Researcher: The target is Elongation factor EFG domain-containing protein, from Gammaproteobacteria.

Target sequence: MDSKEVAFVNAGRKAFLDAVSNAKPLVLEPMVDLEIAVPADSMGDITGDLSSRRGRVASTDAASGGRMVISGQAPLAEMGDYQSRLKSVTGGEGSYTMEFAGYEPAPAAVQKSLMASFEHPEDE

Starting minibinder: GALDYKIKVYDDDGNLLATIEVVDGKEDVNIPDPSDFDSDDYYVEVYFYDPNGIEYLIVFPFRR

In silico complex, binder last:
């Protein structure tokens, strides 16, 4: 008989992780829905940049004035510098909105890195 | 650096059984013993922040 009980008393982050280490944790990262409005001649650069951020395009639609609207999704972790990047690629003409879209499993390498950072904050 | 995180415990039907908040790195909290729940299974969610302030979620399924 293998009865496993998990008890957490006065646990630090590290002690908590040690106590649950055999529970096969799943690390989820926040995802965001994106609406990106850009000049049409910037589309290739924008979709390429989004792909480099583990993003995906759900749709593209033409808008007035030679502009395109891109709807997509990307991990929030990849969007920290996006306002600056978007302005650079589009000559200041691009804009975007971002809304929380839920959590999804992070890639295995990312999960390992995040668990290490959570467990041992002194690691750079 | 003190870290903030939040622990949520659910039964296997998705009902929230407990929420424990750890602020400013103070970890003097008692997490409920799984044997005190009505269910044989439960889930623990840990919300934590990376150095950039992004909130991640760790899910731990447990069995009694």
């Amino acid at each position: 008989m293998d009865s496993k009980e998990v008890a957490f008393v006065n646990a630090g982050r590290k002690a908590f992780l040690d106590a649950v280490s055999n529970a096969k944790p799943l690390v989820l990262e926040p995802m965001v829905d994106l609406e990106i409005a850009v000049p049409a001649d910037s589309m290739g650069d924008i979709t390429g940049d989004l792909s480099s951020r583990r993003g995906r395009v759900a749709s593209t639609d033409a808008a007035s004035g030679g502009r395109m609207v891109i709807s997509g999704q990307a991990p929030l972790a990849e969007m920290g510098d996006y306002q600056s990047r978007l302005k650079s690629v589009t000559g200041g003409e691009g804009s975007y909105t971002m809304e929380f879209a839920g959590y999804e499993p992070a890639p295995a390498a990312v999960q390992k890195s995040l668990m290490a950072s959570f467990e041992h904050p002194e690691d750079e | 650096g003190a870290l903030d995180y939040k622990i949520k415990v659910y039964d296997d039907d998705g009902n929230l059984l407990a929420t424990i908040e750890v602020v400013d790195g103070k970890e003097d909290v008692n997490i409920p013993d799984p044997s005190d729940f009505d269910s044989d299974d439960y889930y623990v969610e840990v919300y934590f922040y990376d150095p950039n302030g992004i909130e991640y979620l760790i899910v731990f399924p447990f069995r009694r």

Every structure and binding outcome here is computed rather than measured.

Binder Ile58 rests against target Val27, Met115 and Phe118. With methionine in place of Ile58, should we expect improvement?

Modeller: Yes, improvement is expected, and this becomes the running best. Met58 keeps target Met115 and Phe118, while binder Glu55 gains a backbone hydrogen bond to target Tyr103. A flexible, unbranched side chain may help the strand settle.

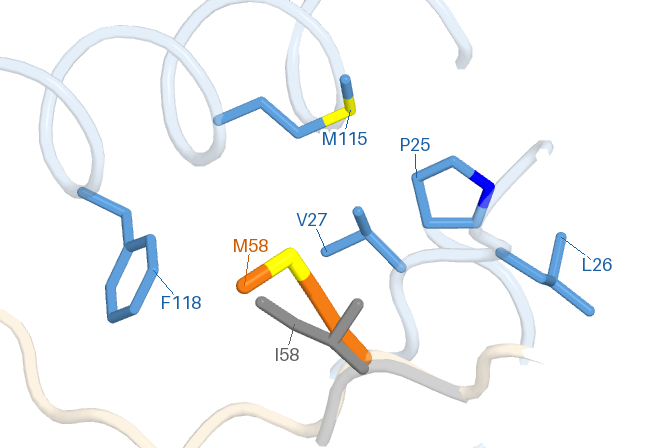
Methionine (orange) in place of Ile58 (gray), with target residues including Met115 and Phe118 in blue. In every panel, a dashed line is a polar contact in that particular model; a bond that most other predictions lack is treated as absent in the text.

Researcher: Binder Glu55 hydrogen-bonds to target Tyr103, and binder Arg64 grazes target Met1. Do threonine in place of Glu55 and leucine in place of Arg64 make a poorer binder?

Modeller: Yes, far poorer in prediction, with no reliable placement. Losing the hydrogen bonds could explain it, though neither mutation is isolated.

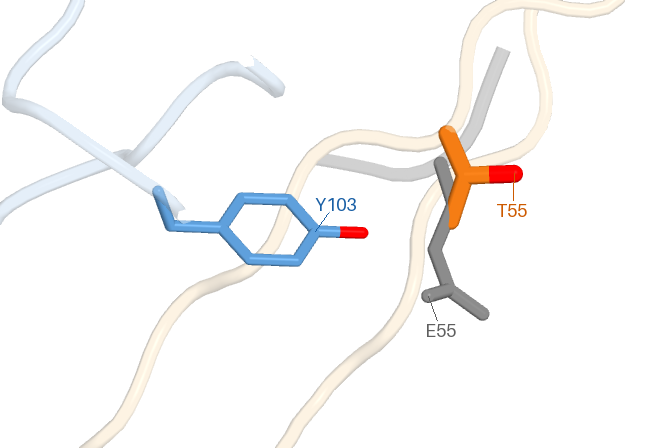
Threonine in place of Glu55, with target Tyr103.

Researcher: Binder Asp28 brushes target Asn10, while binder Met58 meets target Met115 and Phe118. Are threonine in place of Asp28 and glutamate in place of Met58 bad news?

Modeller: Yes, very bad for predicted binding. No dependable complex emerges. I suspect the cost of burying charge among hydrophobic residues, although the threonine may contribute.

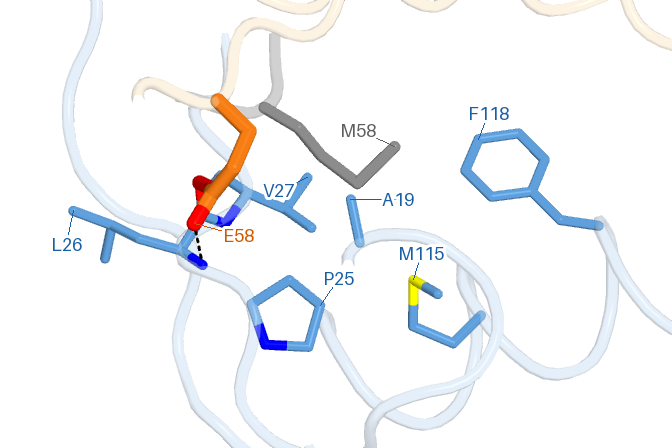
Glutamate in place of Met58, with target Val27, Met115 and Phe118.

Researcher: Binder Val9 has no stable contact, and Val46 touches target Phe16 and Phe118. Do phenylalanine in place of Val9 and tryptophan in place of Val46 undermine the running best?

Modeller: No, the variant is predicted to keep pace, and isn't adopted. Binder Phe9 stays unengaged, while Trp46 adds target Leu17. Binder Tyr5 loses target Phe118, perhaps offsetting that gain.

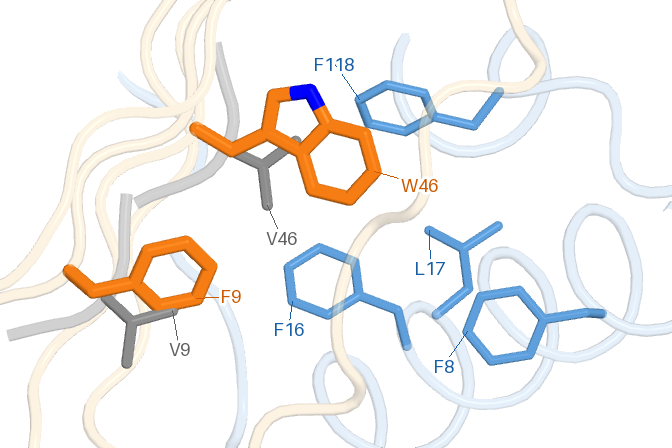
Tryptophan in place of Val46 and phenylalanine in place of Val9, with target Phe16, Leu17 and Phe118.

Researcher: Would valine in place of Asp28, which skims target Asn10, improve the binder?

Modeller: No, expect no meaningful change, so aspartate stays. The binder shifts and Val28 finds no lasting partner, suggesting this side chain matters little.

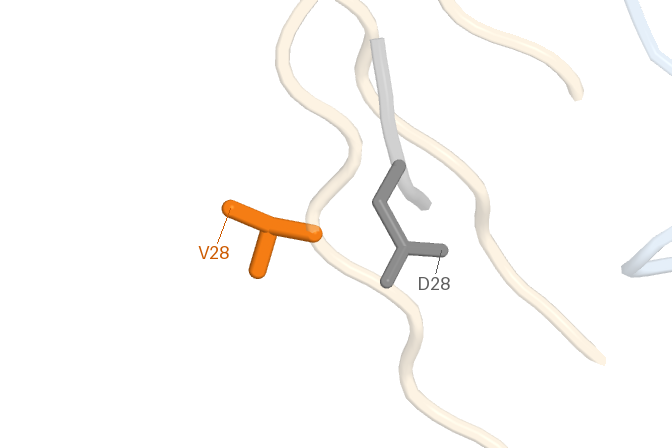
Valine in place of Asp28, with the old binder overlaid on the new pose.

Researcher: Binder Ile7 contacts target Phe16, and binder Phe48 contacts target Leu114 and Phe118. Is a variant with methionine in place of Ile7 and tyrosine in place of Phe48 poorer?

Modeller: Yes, it is predicted to be much poorer, without a trustworthy pose. The added hydroxyl may suit that hydrophobic patch badly, but the mutations' effects can't be separated.

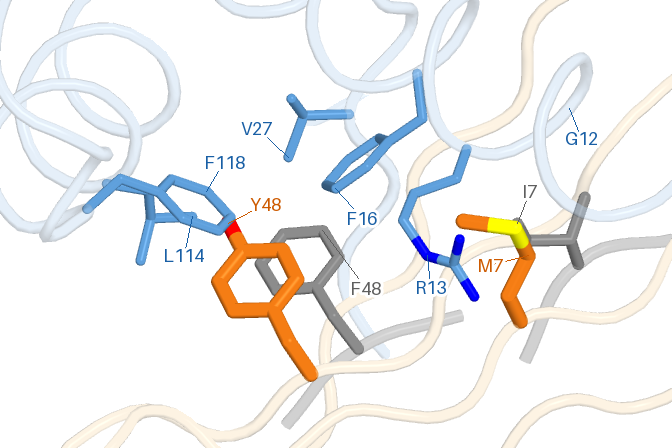
Tyrosine in place of Phe48 and methionine in place of Ile7, with target Phe16, Leu114 and Phe118.

Researcher: Binder Val59 pairs backbones with target Leu26. Is alanine in place of Val59 bad news alongside methionine in place of Ile7, the neighbour of target Phe16?

Modeller: Yes, predicted binding falls. The binder moves, Met7 meets target Gly12 instead, and binder Ala59 loses the pairing. A new salt bridge from binder Glu27 to target Arg13 apparently can't compensate. Alanine favors strands less than valine, though either mutation could be responsible.

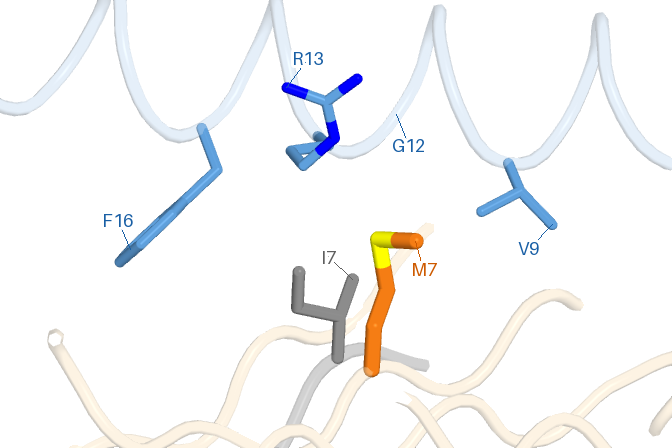
Methionine in place of Ile7, with target Gly12 and Phe16.

Researcher: Binder Tyr5 leans on target Arg13 and Phe118. Does glutamine in place of Tyr5 undermine binding?

Modeller: No, modelled binding holds level, and the running best stands. Gln5 retains target Phe118 in a shifted pose, so the ring seems dispensable.

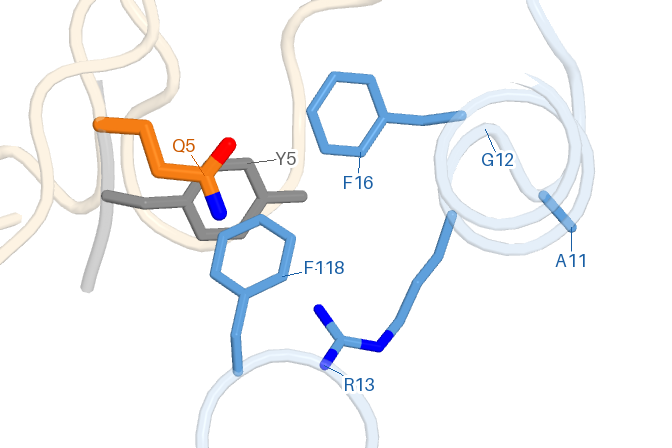
Glutamine in place of Tyr5, with target Arg13 and Phe118.

Researcher: Binder Ala2 lacks a steady partner, and Phe62 touches target Val20. Should isoleucine in place of Ala2 and tyrosine in place of Phe62 help?

Modeller: Yes, improvement is expected, and both carry forward. Ile2 makes a backbone hydrogen bond to target Arg13 and nestles against target Ser117 and Phe118. Binder Tyr62 disengages, but Val59 and Pro61 gain target Leu28 and Leu26, respectively. The larger hydrophobic residue may anchor the binder's tip, though credit belongs to the pair.

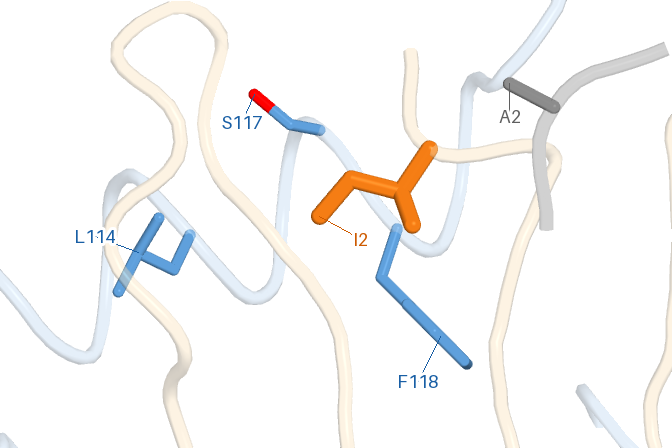
Isoleucine in place of Ala2, with target Ser117 and Phe118 and the old binder overlaid on the new pose.

Researcher: Binder Val29 pairs backbones with target Ala11, and binder Phe60 covers target Val20, Ala23 and Pro25. Do leucine in place of Val29 and threonine in place of Phe60 give a poorer binder?

Modeller: Yes, a far poorer one is predicted. Leu29 trades its pairing for contact with target Glu5 and Val9, while binder Thr60 reaches only target Ala19. Threonine is probably too small and polar for the ring's site, and the lost pairing may also matter.

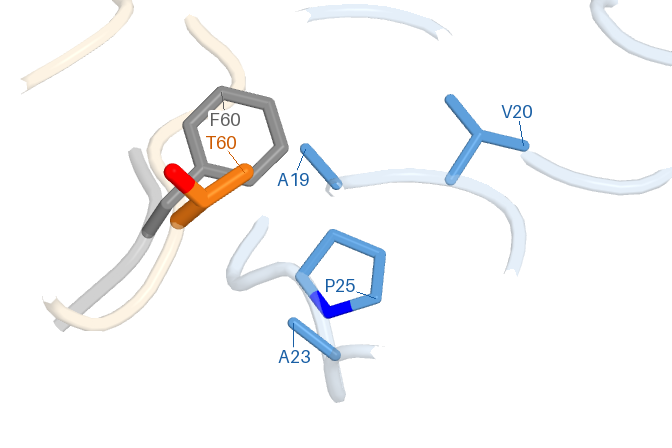
Threonine in place of Phe60, with target Ala19, Val20, Ala23 and Pro25.

Researcher: Binder Leu3 only grazes target Arg13 and Pro121. Is threonine in place of Leu3 bad news?

Modeller: Yes, expected binding declines. Thr3 has no stable contact and the binder repositions, bringing Met58 onto target Val27. These contacts don't readily explain the decline.

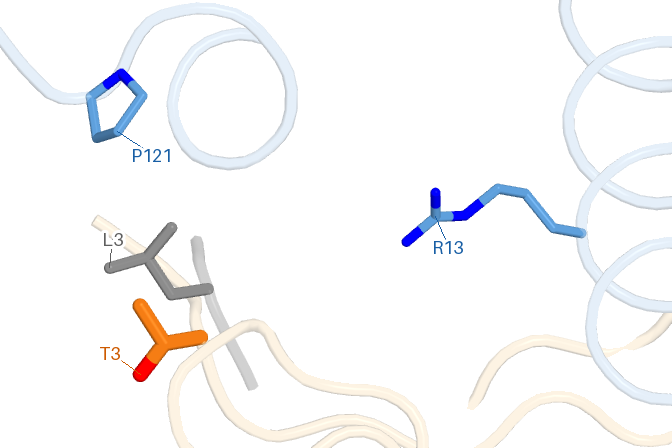
Threonine in place of Leu3, with target Arg13 and Pro121.

Researcher: Leu3 keeps its glancing contacts, then, and binder Ile31 pairs backbones with target Val9. Do tyrosine in place of Leu3 and phenylalanine in place of Ile31 undermine the running best?

Modeller: No, they keep pace in prediction, and neither is retained. Tyr3 reaches target Val6 and Pro121, and binder Phe31 meets target Gly12, Arg13 and Phe16. The shifted binder loses that backbone pairing and some packing at positions 59 to 61, plausibly cancelling the gains.

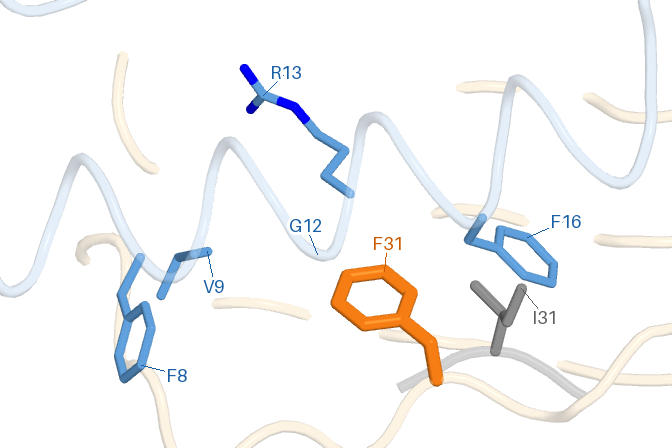
Phenylalanine in place of Ile31, with target Gly12, Arg13 and Phe16.

Researcher: Binder Leu57 pairs backbones with target Leu28 and lies against it and target Tyr103. Should phenylalanine in place of Leu57 bring improvement?

Modeller: No, expect a decline. Phe57 preserves those contacts, but binder Val59 and Pro61 lose their packing against target Leu28 and Leu26. The bulkier ring may nudge the strand outward.

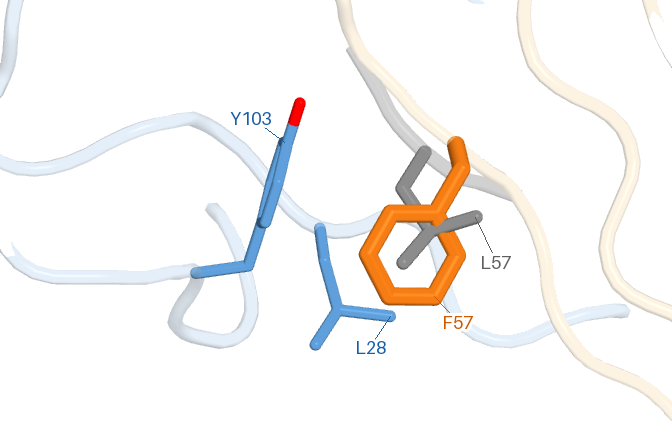
Phenylalanine in place of Leu57, with target Leu28 and Tyr103.

Researcher: Binder Leu17 touches target Val6, and binder Pro61 touches target Leu26. Is the variant with valine in place of Leu17 and threonine in place of Pro61 poorer?

Modeller: No, it is predicted to bind better and becomes the running best. Val17 disengages and Thr61 merely brushes target Ala23. As the binder shifts, its Val9 meets target Phe8, its Ile20 meets target Val9, and its Glu27 hydrogen-bonds to target Gly12's backbone, although its Met58 leaves target Phe118. The pair's benefit seems indirect.

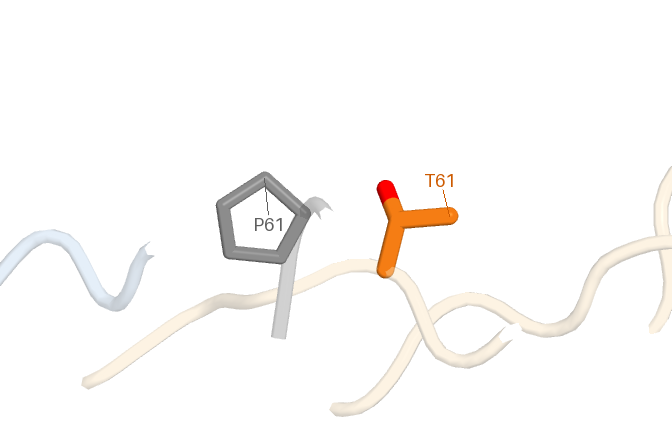
Threonine in place of Pro61, with the old binder overlaid on the new pose.

Researcher: Binder Gly1 skims the target's C-terminal stretch, and Met58 now contacts target Val20, Pro25, Val27 and Met115. Are tyrosine in place of Gly1 and leucine in place of Met58 bad news?

Modeller: Yes, modelled binding weakens. Tyr1 rests on target Pro121, while binder Leu58 loses target Val27. Branching may fit less well here, as with isoleucine, but the tyrosine clouds that inference.

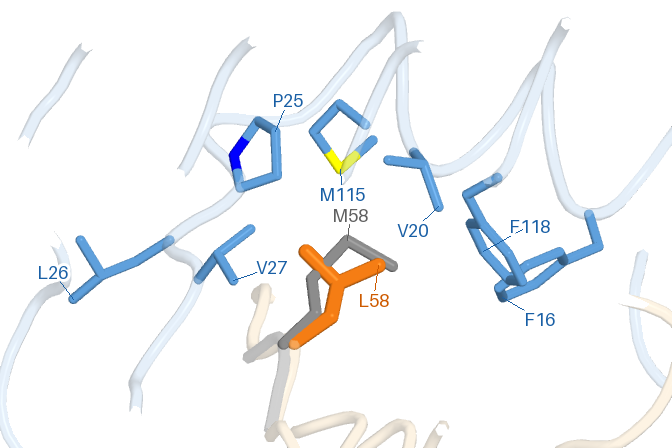
Leucine in place of Met58, with target Val20, Pro25, Val27 and Met115.

Researcher: Binder Ile2 hydrogen-bonds through its backbone to target Arg13 and Ser117 and touches target Phe118. Binder Phe60 covers target Phe16, Val20, Ala23 and Pro25. Do tyrosine in place of Ile2 and tryptophan in place of Phe60 undermine binding?

Modeller: Yes, severely, according to the prediction. Trp60 keeps the same partners in a shifted pose, but Tyr2 only grazes target Glu124. The lost anchor is the likelier cause, though it isn't isolated.

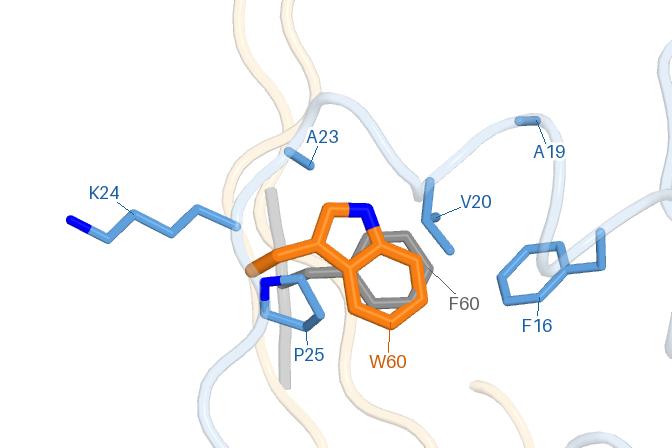
Tryptophan in place of Phe60, with target Phe16, Val20, Ala23 and Pro25.

Researcher: Binder loop residues Asp12 and Pro51 have no lasting target contact. Should glutamate in place of Asp12 and glutamate in place of Pro51 help?

Modeller: No, expect no meaningful change, and neither is kept. Both remain off the interface, which probably explains it, although binder Glu27 loses its hydrogen bond to target Gly12.

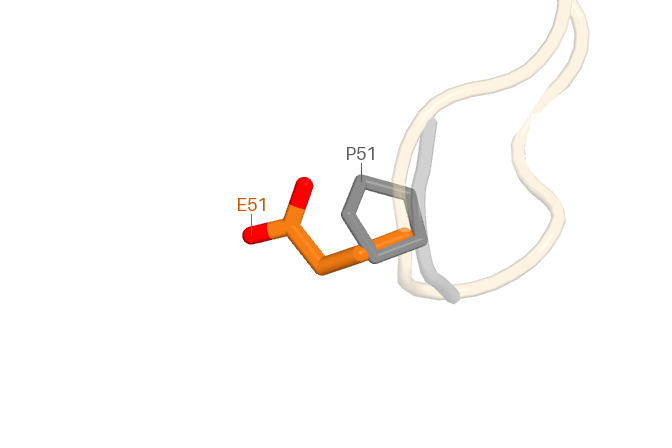
Glutamate in place of Pro51.

Researcher: Which design is best overall?

Modeller: The one with isoleucine in place of Ala2, valine in place of Leu17, methionine in place of Ile58, threonine in place of Pro61 and tyrosine in place of Phe62. It is predicted to bind far better than the start, with a confidently modelled interface.

Final sequence: GILDYKIKVYDDDGNLVATIEVVDGKEDVNIPDPSDFDSDDYYVEVYFYDPNGIEYLMVFTYRR

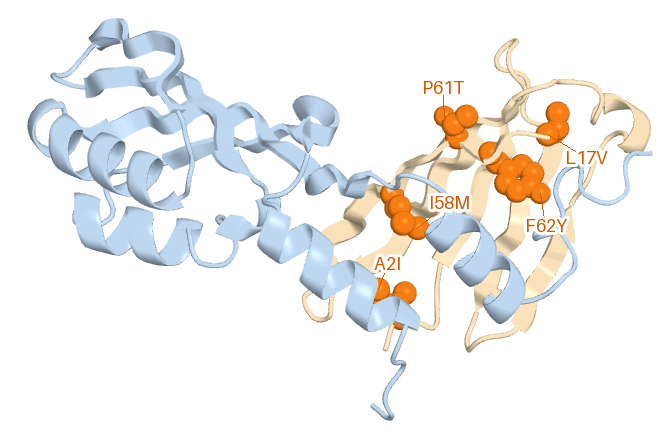
The final complex, with the target pale blue, the binder pale orange and mutated side chains as orange spheres.

Researcher: What does this target want from a binder?

Modeller: The predictions favor a binder strand whose Leu57 and Val59 pair backbones with target Leu28 and Leu26. Along it, they favor Glu55 for hydrogen bonding to target Tyr103, medium-sized leucine at 57, flexible hydrophobic methionine at 58, and an aromatic ring at 60 over target Val20, Ala23 and Pro25.

Around that strand, hydrophobic binder residues cover the target's helices: Ile7 and Val46 on target Phe16, and binder Ile2 and Phe48 on target Phe118. In the final pose, binder Val9, Ile20 and Tyr62 also meet target Phe8.

The predictions argue against phenylalanine at binder position 57 and threonine at 3. Paired mutations suggest, less certainly, avoiding charge at 58, small side chains at 59 or 60, tyrosine at 2 or 48, and the loss of Glu55. Extra aromatic contacts bring no expected gain in the variants that give up packing elsewhere.